# Nanobody mutations at a spastin interface

Target, spastin: MGSMEAERVRVFHKQAFEYISIALRIDEDEKAGQKEQAVEWYKKGIEELEKGIAVIVTGQGEQCERARRLQAKMMTNLVMAKDRLQLLE

Starting nanobody, numbered sequentially along the chain: QVQLVESGGGLVQAGGSLRLACIASGRIFSLYSMAWFRQAPGKEREFVAAIIGSLGTTYYGESVKGRFTISRDNAKNTVYLQMNRLKPEDTAVYFCAAEPMNLGLEFTSKNFDFWGQGTQVTVSS

Modelled complex:
């Protein structure tokens, strides 16, 4: 049953989206003392990205194909987020 | 936050070319995916092209593939849209948009957080 796995990917993506968006907003501001806050939000987002990428989606159909494409997008986001985190740490 | 300002629109004959530019404010520009959308009178905003953050991967709407090229210059905080072999159907207001990294599910206007004011492109037959 692939539709349950596809939904899990979407949930992890949504959570990562929220966390990374917060991190970027703080990171953009440049204020002293907020760098650690951005780091923590990036870490939360990265965790959710990794969880979503790890879901095994083997079903067929549009929802499963869409979820696999979303996982590929999450891999791109993961690389970018980890690169930024490394520069901030 | 990120502010976007488009330029380069105008009136051009069919078959001609224009180059749009979008200058973004913000110190982490390379972490934003940038896109162009367009909106003709009475229609919804349509995805035109996108370029993904630091990776530079590009995507195009089907109606513009092979004619339009998106590029970015991270040193100048600028994204460009080179539009060649323009058709009357390309007439629209063109908007620059940004989203953090490549977080949105699809290239729909709902997934982009920041928008420019738009620049008019008119292609006469």

All structures and binding effects described here were computed, and none was measured.

## CDR1 and CDR3 against the target's helices

The I28N mutation in CDR1 lowered predicted affinity relative to the parent (the best design at each stage, here the starting nanobody). Binder I28 had rested against target D27 and E28, with its backbone hydrogen-bonded to E28. The variant could not be placed reliably on the target, so its contacts were unknown. A small polar amide may have been a poor substitute for a nonpolar surface against these residues. I28 was retained.

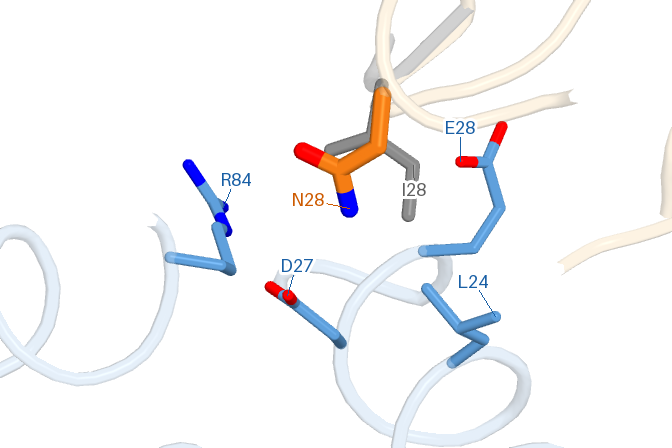
I28N laid onto the parent's pose near target L24, D27, E28 and R84, with the old side chain gray, the new one orange and target residues blue. Only one of the repeated predictions is pictured each time, with dashes for its possible hydrogen bonds; a bond that most other predictions lack is treated as absent in the text.

L103F, in CDR3, was a winner for predicted binding and became the parent. Leucine had contacted target F17, I20 and N77, with a backbone hydrogen bond to H13. Phenylalanine kept all of these and added side-chain contact with H13 and A16, suggesting that the broader ring filled this largely nonpolar site more completely. Elsewhere, binder N102 gained a hydrogen bond to target T76, and binder L105 reached target R69. Binder I28 came into contact with target L24, while binder M101 lost it.

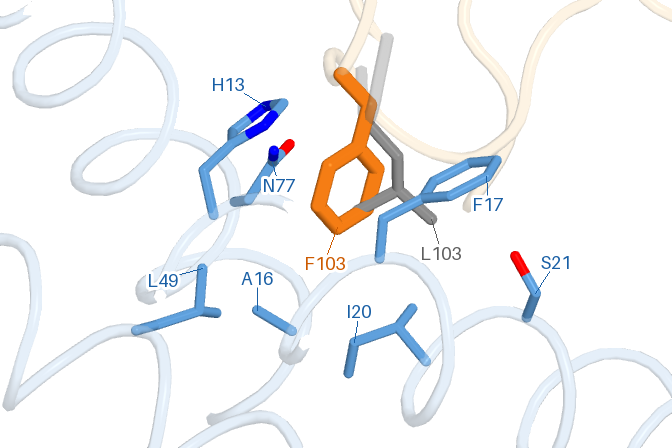
L103F with target H13, A16, F17, I20, S21, L49 and N77.

By the model's reckoning, I28H/M101N was a far weaker binder than the parent, and it was dropped. Binder I28 had lain against target L24, D27 and E28, while M101 in CDR3 had contacted target I20, N77, M80 and A81. No dependable model of the new complex emerged. Both mutations put polar groups in place of hydrophobic side chains, a plausible cause, but their effects could not be separated.

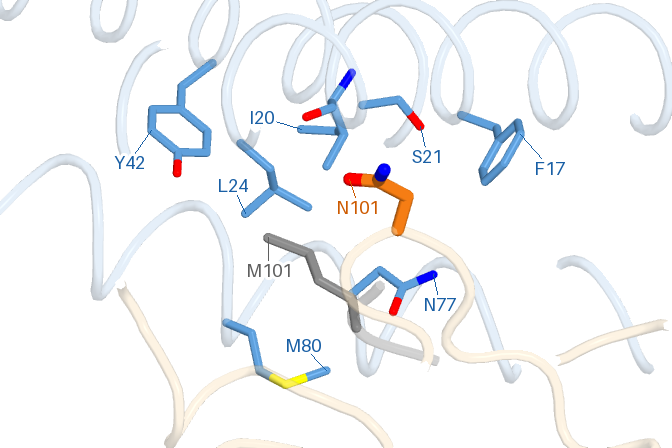
The M101N mutation laid onto the parent's pose, with target F17, I20, S21, L24, Y42, N77 and M80.

Predicted affinity also fell sharply with M101T alone, and the variant's placement was again uncertain. Methionine had extended across the mostly hydrophobic patch of target I20, M80 and A81. Threonine is shorter, branched close to the backbone and partly polar, so it probably could not cover the same surface. The parent kept M101.

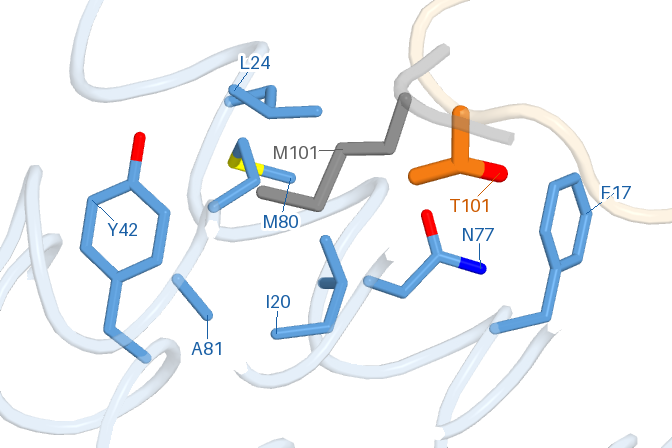
M101T with target F17, I20, L24, Y42, N77, M80 and A81.

The CDR1 pair G26L/I28F lost heavily in predicted binding and was not kept. Binder G26 had only grazed target E28, whereas I28 had supplied side-chain contacts and a backbone hydrogen bond. The variant had no trustworthy bound structure. Losing glycine's flexibility could have distorted the loop, or the aromatic ring could have crowded the target, and the pair did not distinguish these explanations.

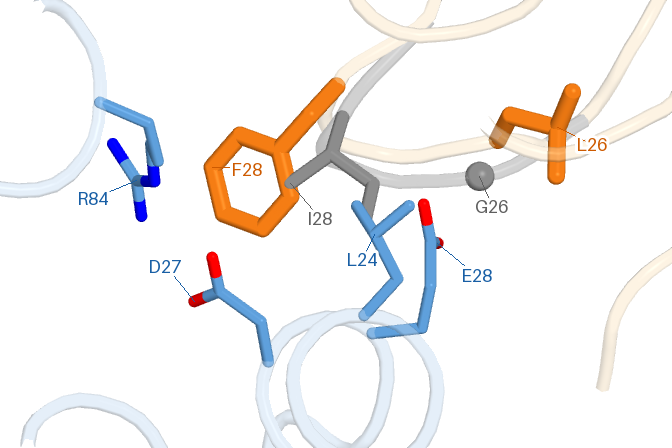
G26L/I28F with target L24, D27, E28 and R84.

In the model, the CDR3 variant L105T bound about as well as the parent, which stayed unchanged. Leucine had contacted target R66, R69, L70 and K73, whereas threonine only brushed H13, L70 and K73. That so much contact could be given up without a clear cost suggested that hydrophobic bulk at position 105 contributed little beside these mostly charged residues.

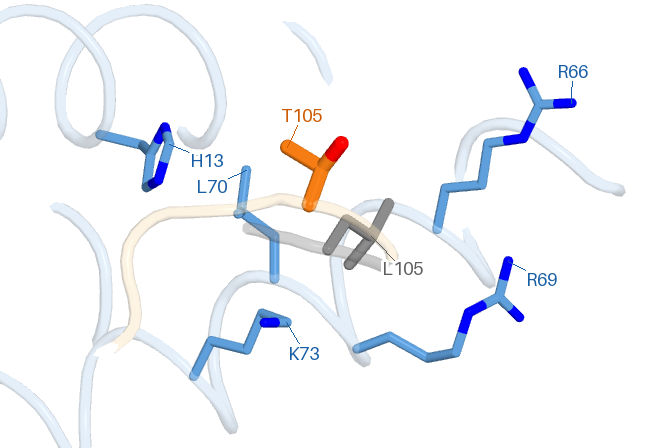
L105T with target H13, R66, R69, L70 and K73.

## CDR2 and the neighboring loops

G53A, in CDR2, produced a large rise in predicted affinity and was carried forward. Glycine had made only marginal contact with target M80, but the alanine methyl group sat against it. Binder S54 also gained contact with M80 as binder L55 lost it, and binder M101 returned to target L24. The methyl group probably filled a small gap beside the nonpolar methionine, and alanine may also have stiffened the loop.

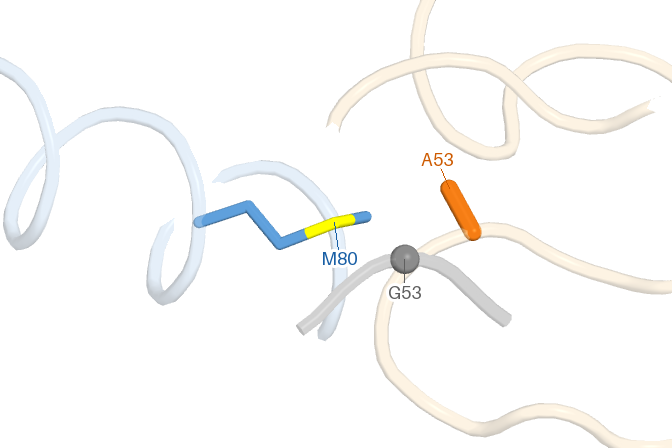
G53A with target M80.

I28L/L105E came out ahead in predicted binding and became the next parent. Binder L28 kept the contacts with target D27 and E28, lost L24, and restored a backbone hydrogen bond to E28 that the preceding parent had lacked. Binder E105 still touched target R66 and L70, though no longer R69 or K73, and formed a salt bridge with R66. Binder E106 lost its own bridge to that arginine, so the pairing was transferred rather than added, and binder M101 again left target L24. Glutamate suited the basic surroundings chemically, but neither mutation could be credited individually.

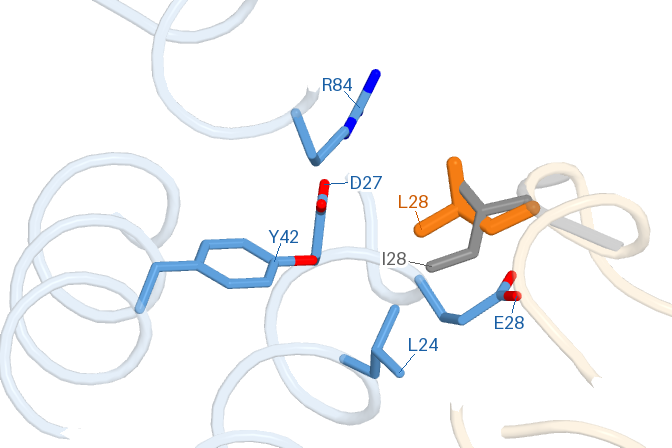
The I28L mutation with target L24, D27, E28, Y42 and R84.

The model rated L28A/F29L a much weaker binder than the parent and could not settle on a bound arrangement for it. Alanine removed most of the side chain that had lain against target D27 and E28. Binder F29 had made no consistent target contact, but its ring may have supported the shape of CDR1 from within. Either change could have been responsible, and both were discarded.

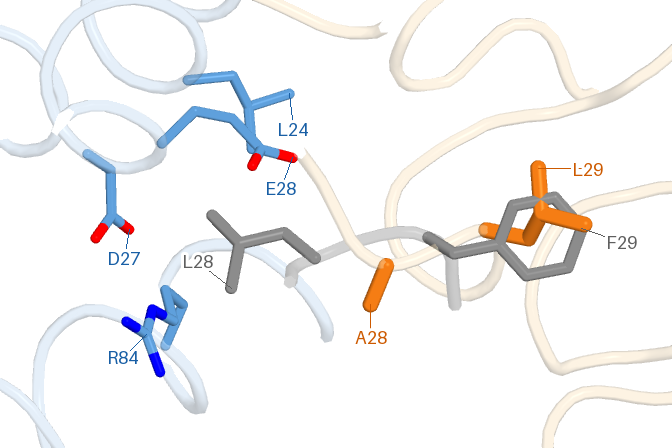
L28A/F29L laid onto the parent's pose, with target L24, D27, E28 and R84.

The reversion A53G caused a large decline in predicted affinity, so alanine stayed. Without the methyl group, position 53 had no stable contact with the target, and binder S54 also lost target M80. Binder L55 gained contact with target T76, while the backbone hydrogen bond from binder L28 to target E28 disappeared. This result mirrored G53A in a different parent and supported the value of a small nonpolar group beside M80.

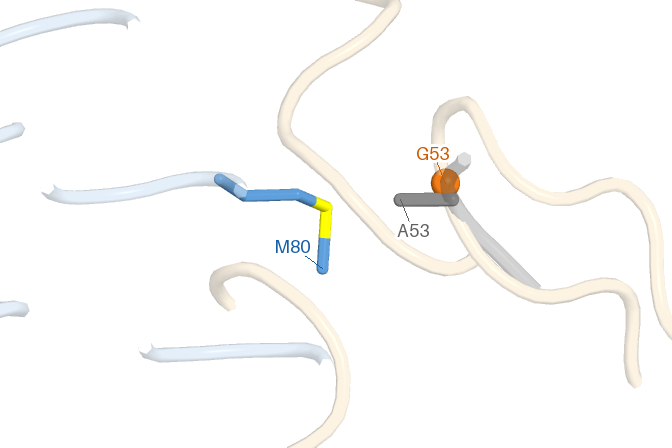
A53G with target M80.

## The central residues of CDR3

N102D was neutral for predicted binding and was not adopted. Asparagine had hydrogen-bonded to target K73 and T76. Aspartate replaced those bonds with a salt bridge to K73 and kept the backbone hydrogen bond to target N77, which binder M101 now also touched. The new charge pairing may simply have offset the lost bonds and the cost of removing water from a carboxylate.

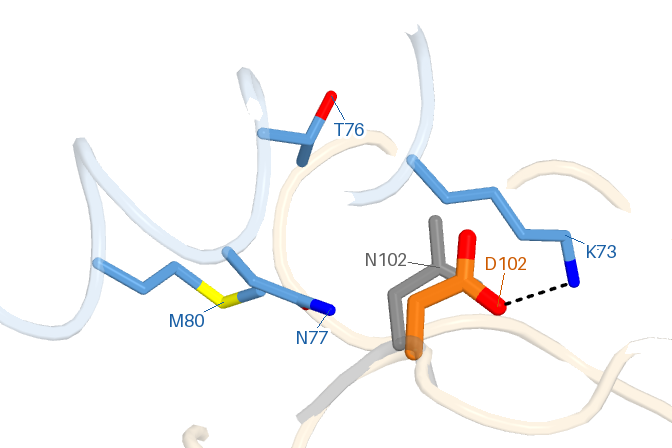
N102D with target K73, T76, N77 and M80.

As modelled, G104H bound about as strongly as the parent, and it too was set aside. Histidine preserved glycine's backbone hydrogen bond to target K73 and added contact with target F17. Binder M101 gained contact with target N77, while binder N102 lost its hydrogen bond to target T76. The position evidently had room for a ring, but the added contact brought no net benefit.

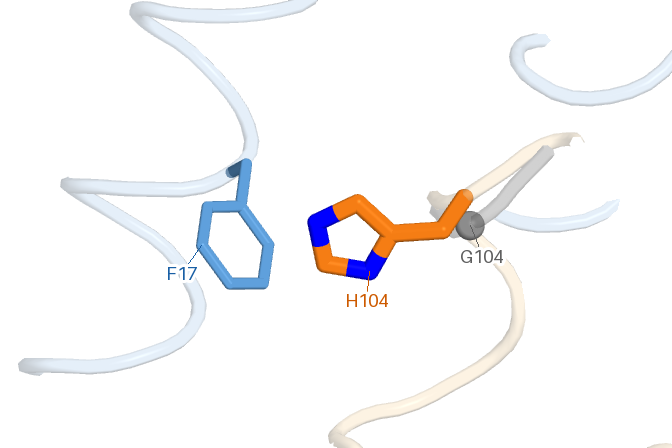
G104H with target F17.

Predicted affinity dropped steeply with the reversion F103L. Phenylalanine in this parent had contacted target H13, A16, F17, I20, L49 and N77. Leucine retained only F17 and lost the backbone hydrogen bond to H13. The disruption spread along the loop, as binder P100 lost target F17 and binder N102 lost its hydrogen bond to target K73. The ring therefore appeared to anchor its neighbors as well as fill its own site, and F103 was retained.

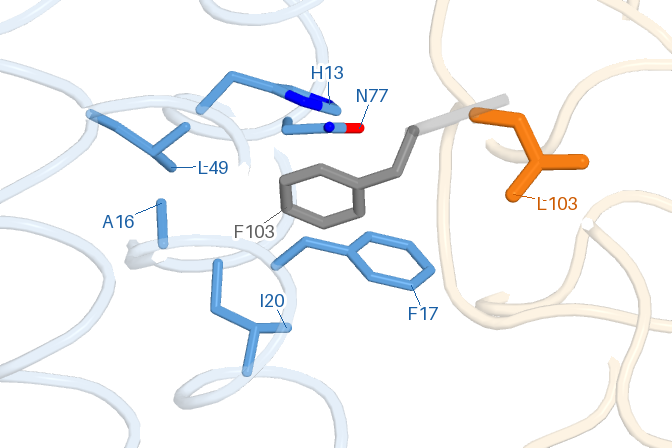
F103L with target H13, A16, F17, I20, L49 and N77.

G104A was favorable for predicted binding and became the parent. Alanine kept the backbone hydrogen bond to target K73 and added no target contact, while binder N102 lost its bond to target T76. The contacts did not explain the gain. Replacing glycine may have restricted the loop to a useful shape, although histidine at the same position had given no gain, so any such benefit would have depended on the side chain being small.

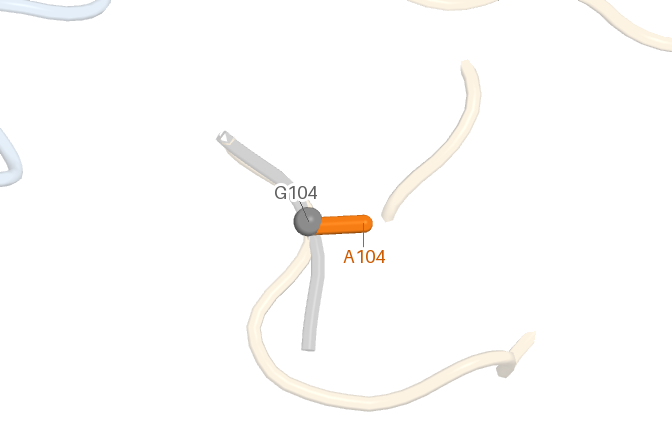
G104A, with no target residue close enough to be drawn.

The model put M101L level with the parent, and methionine was kept. Leucine maintained contact with target I20 and M80 and exchanged A81 for N77, while binder P100 lost contact with target S21. Set against the result for threonine, this suggested that position 101 needed a sizeable hydrophobic side chain, but not methionine in particular.

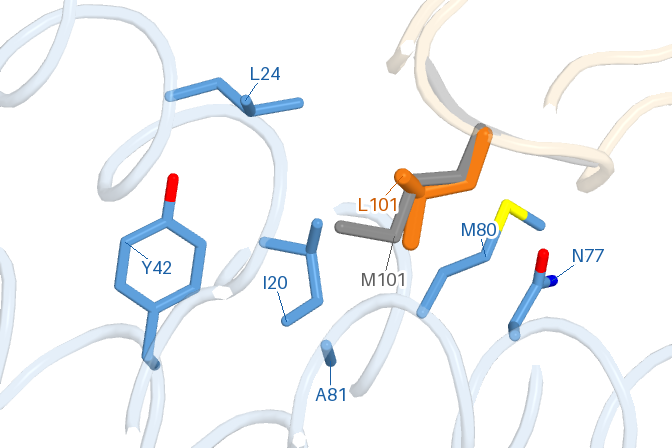
M101L with target I20, L24, Y42, N77, M80 and A81.

F103Y reduced predicted affinity and was rejected. Tyrosine kept the backbone hydrogen bond to target H13 and the contacts with H13 and F17, but lost A16, I20, L49 and N77. Binder N102 gained contact with target K73 and recovered its hydrogen bond to T76, which did not make up the deficit. The added hydroxyl was probably too bulky or too polar for the nonpolar interior of the site, keeping the ring from seating fully.

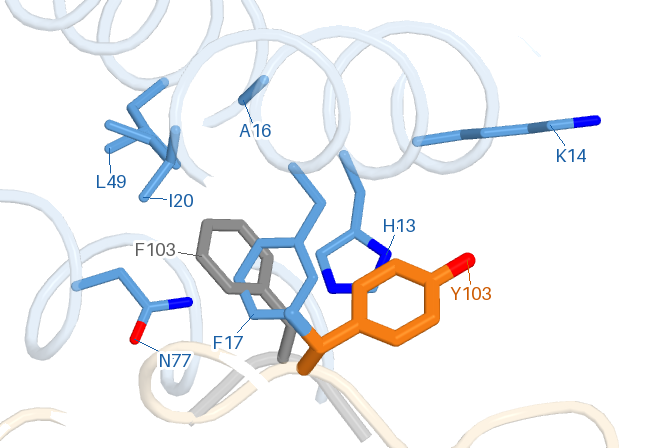
F103Y with target H13, K14, A16, F17, I20, L49 and N77.

## CDR1 and the acidic patch

R27Y made no clear difference to predicted binding, and arginine was retained. Binder R27 had formed salt bridges with target D27 and E30, but also lay near the like charge of target R84. Tyrosine gave up both the bridges and that repulsion. It kept the hydrogen bond to the backbone of target D27, bonded to the D27 side chain and to target K35, and lay against E28 and E30. The backbone hydrogen bonds from binder positions 27 and 28 to target E28 were lost, while binder Y32 gained contact and a hydrogen bond with it. These exchanges appeared to cancel.

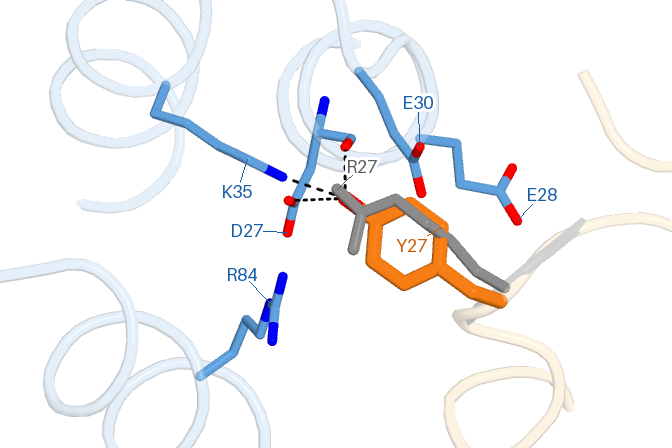
R27Y with target D27, E28, E30, K35 and R84.

## The assembled interface

The best design carried I28L/G53A/L103F/G104A/L105E. It was predicted to bind far better than the starting nanobody, and its interface was modelled with confidence.

Final nanobody: QVQLVESGGGLVQAGGSLRLACIASGRLFSLYSMAWFRQAPGKEREFVAAIIASLGTTYYGESVKGRFTISRDNAKNTVYLQMNRLKPEDTAVYFCAAEPMNFAEEFTSKNFDFWGQGTQVTVSS

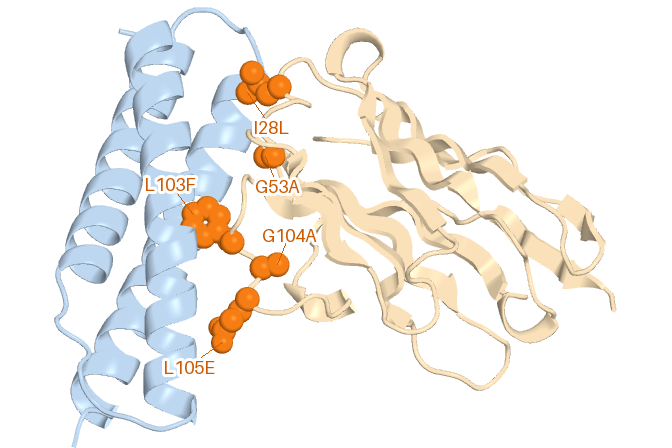
The whole final complex, with the target pale blue, the binder pale orange and the side chains that differ from the start as orange spheres.

The predictions favored a binder that filled the nonpolar sites on spastin's helices with closely fitting side chains. Binder position 103 did best with phenylalanine, among target H13, A16, F17, I20 and L49. Position 101 called for methionine or leucine against target I20 and M80, and position 53 for alanine beside M80. In CDR1, the favored designs had leucine or isoleucine at position 28, next to target D27 and E28. Alanine was preferred at 104, though it added no contact. Binder L31 and P100, which were never varied, covered target L24.

The polar positions were more permissive in the predictions. Binder position 102 accepted asparagine or aspartate opposite target K73, and position 27 accepted arginine or tyrosine at the acidic patch. Position 105 tolerated leucine or threonine, and the glutamate that paired with target R66 was tested only together with I28L. Gaining or losing a salt bridge did not by itself foretell the outcome.

The predictions argued against leucine or tyrosine at binder position 103, glycine at 53, short polar side chains at 101 and asparagine at 28. Histidine, phenylalanine and alanine at 28, and leucine at 26 or 29, also warranted caution, although each appeared only in a double mutant.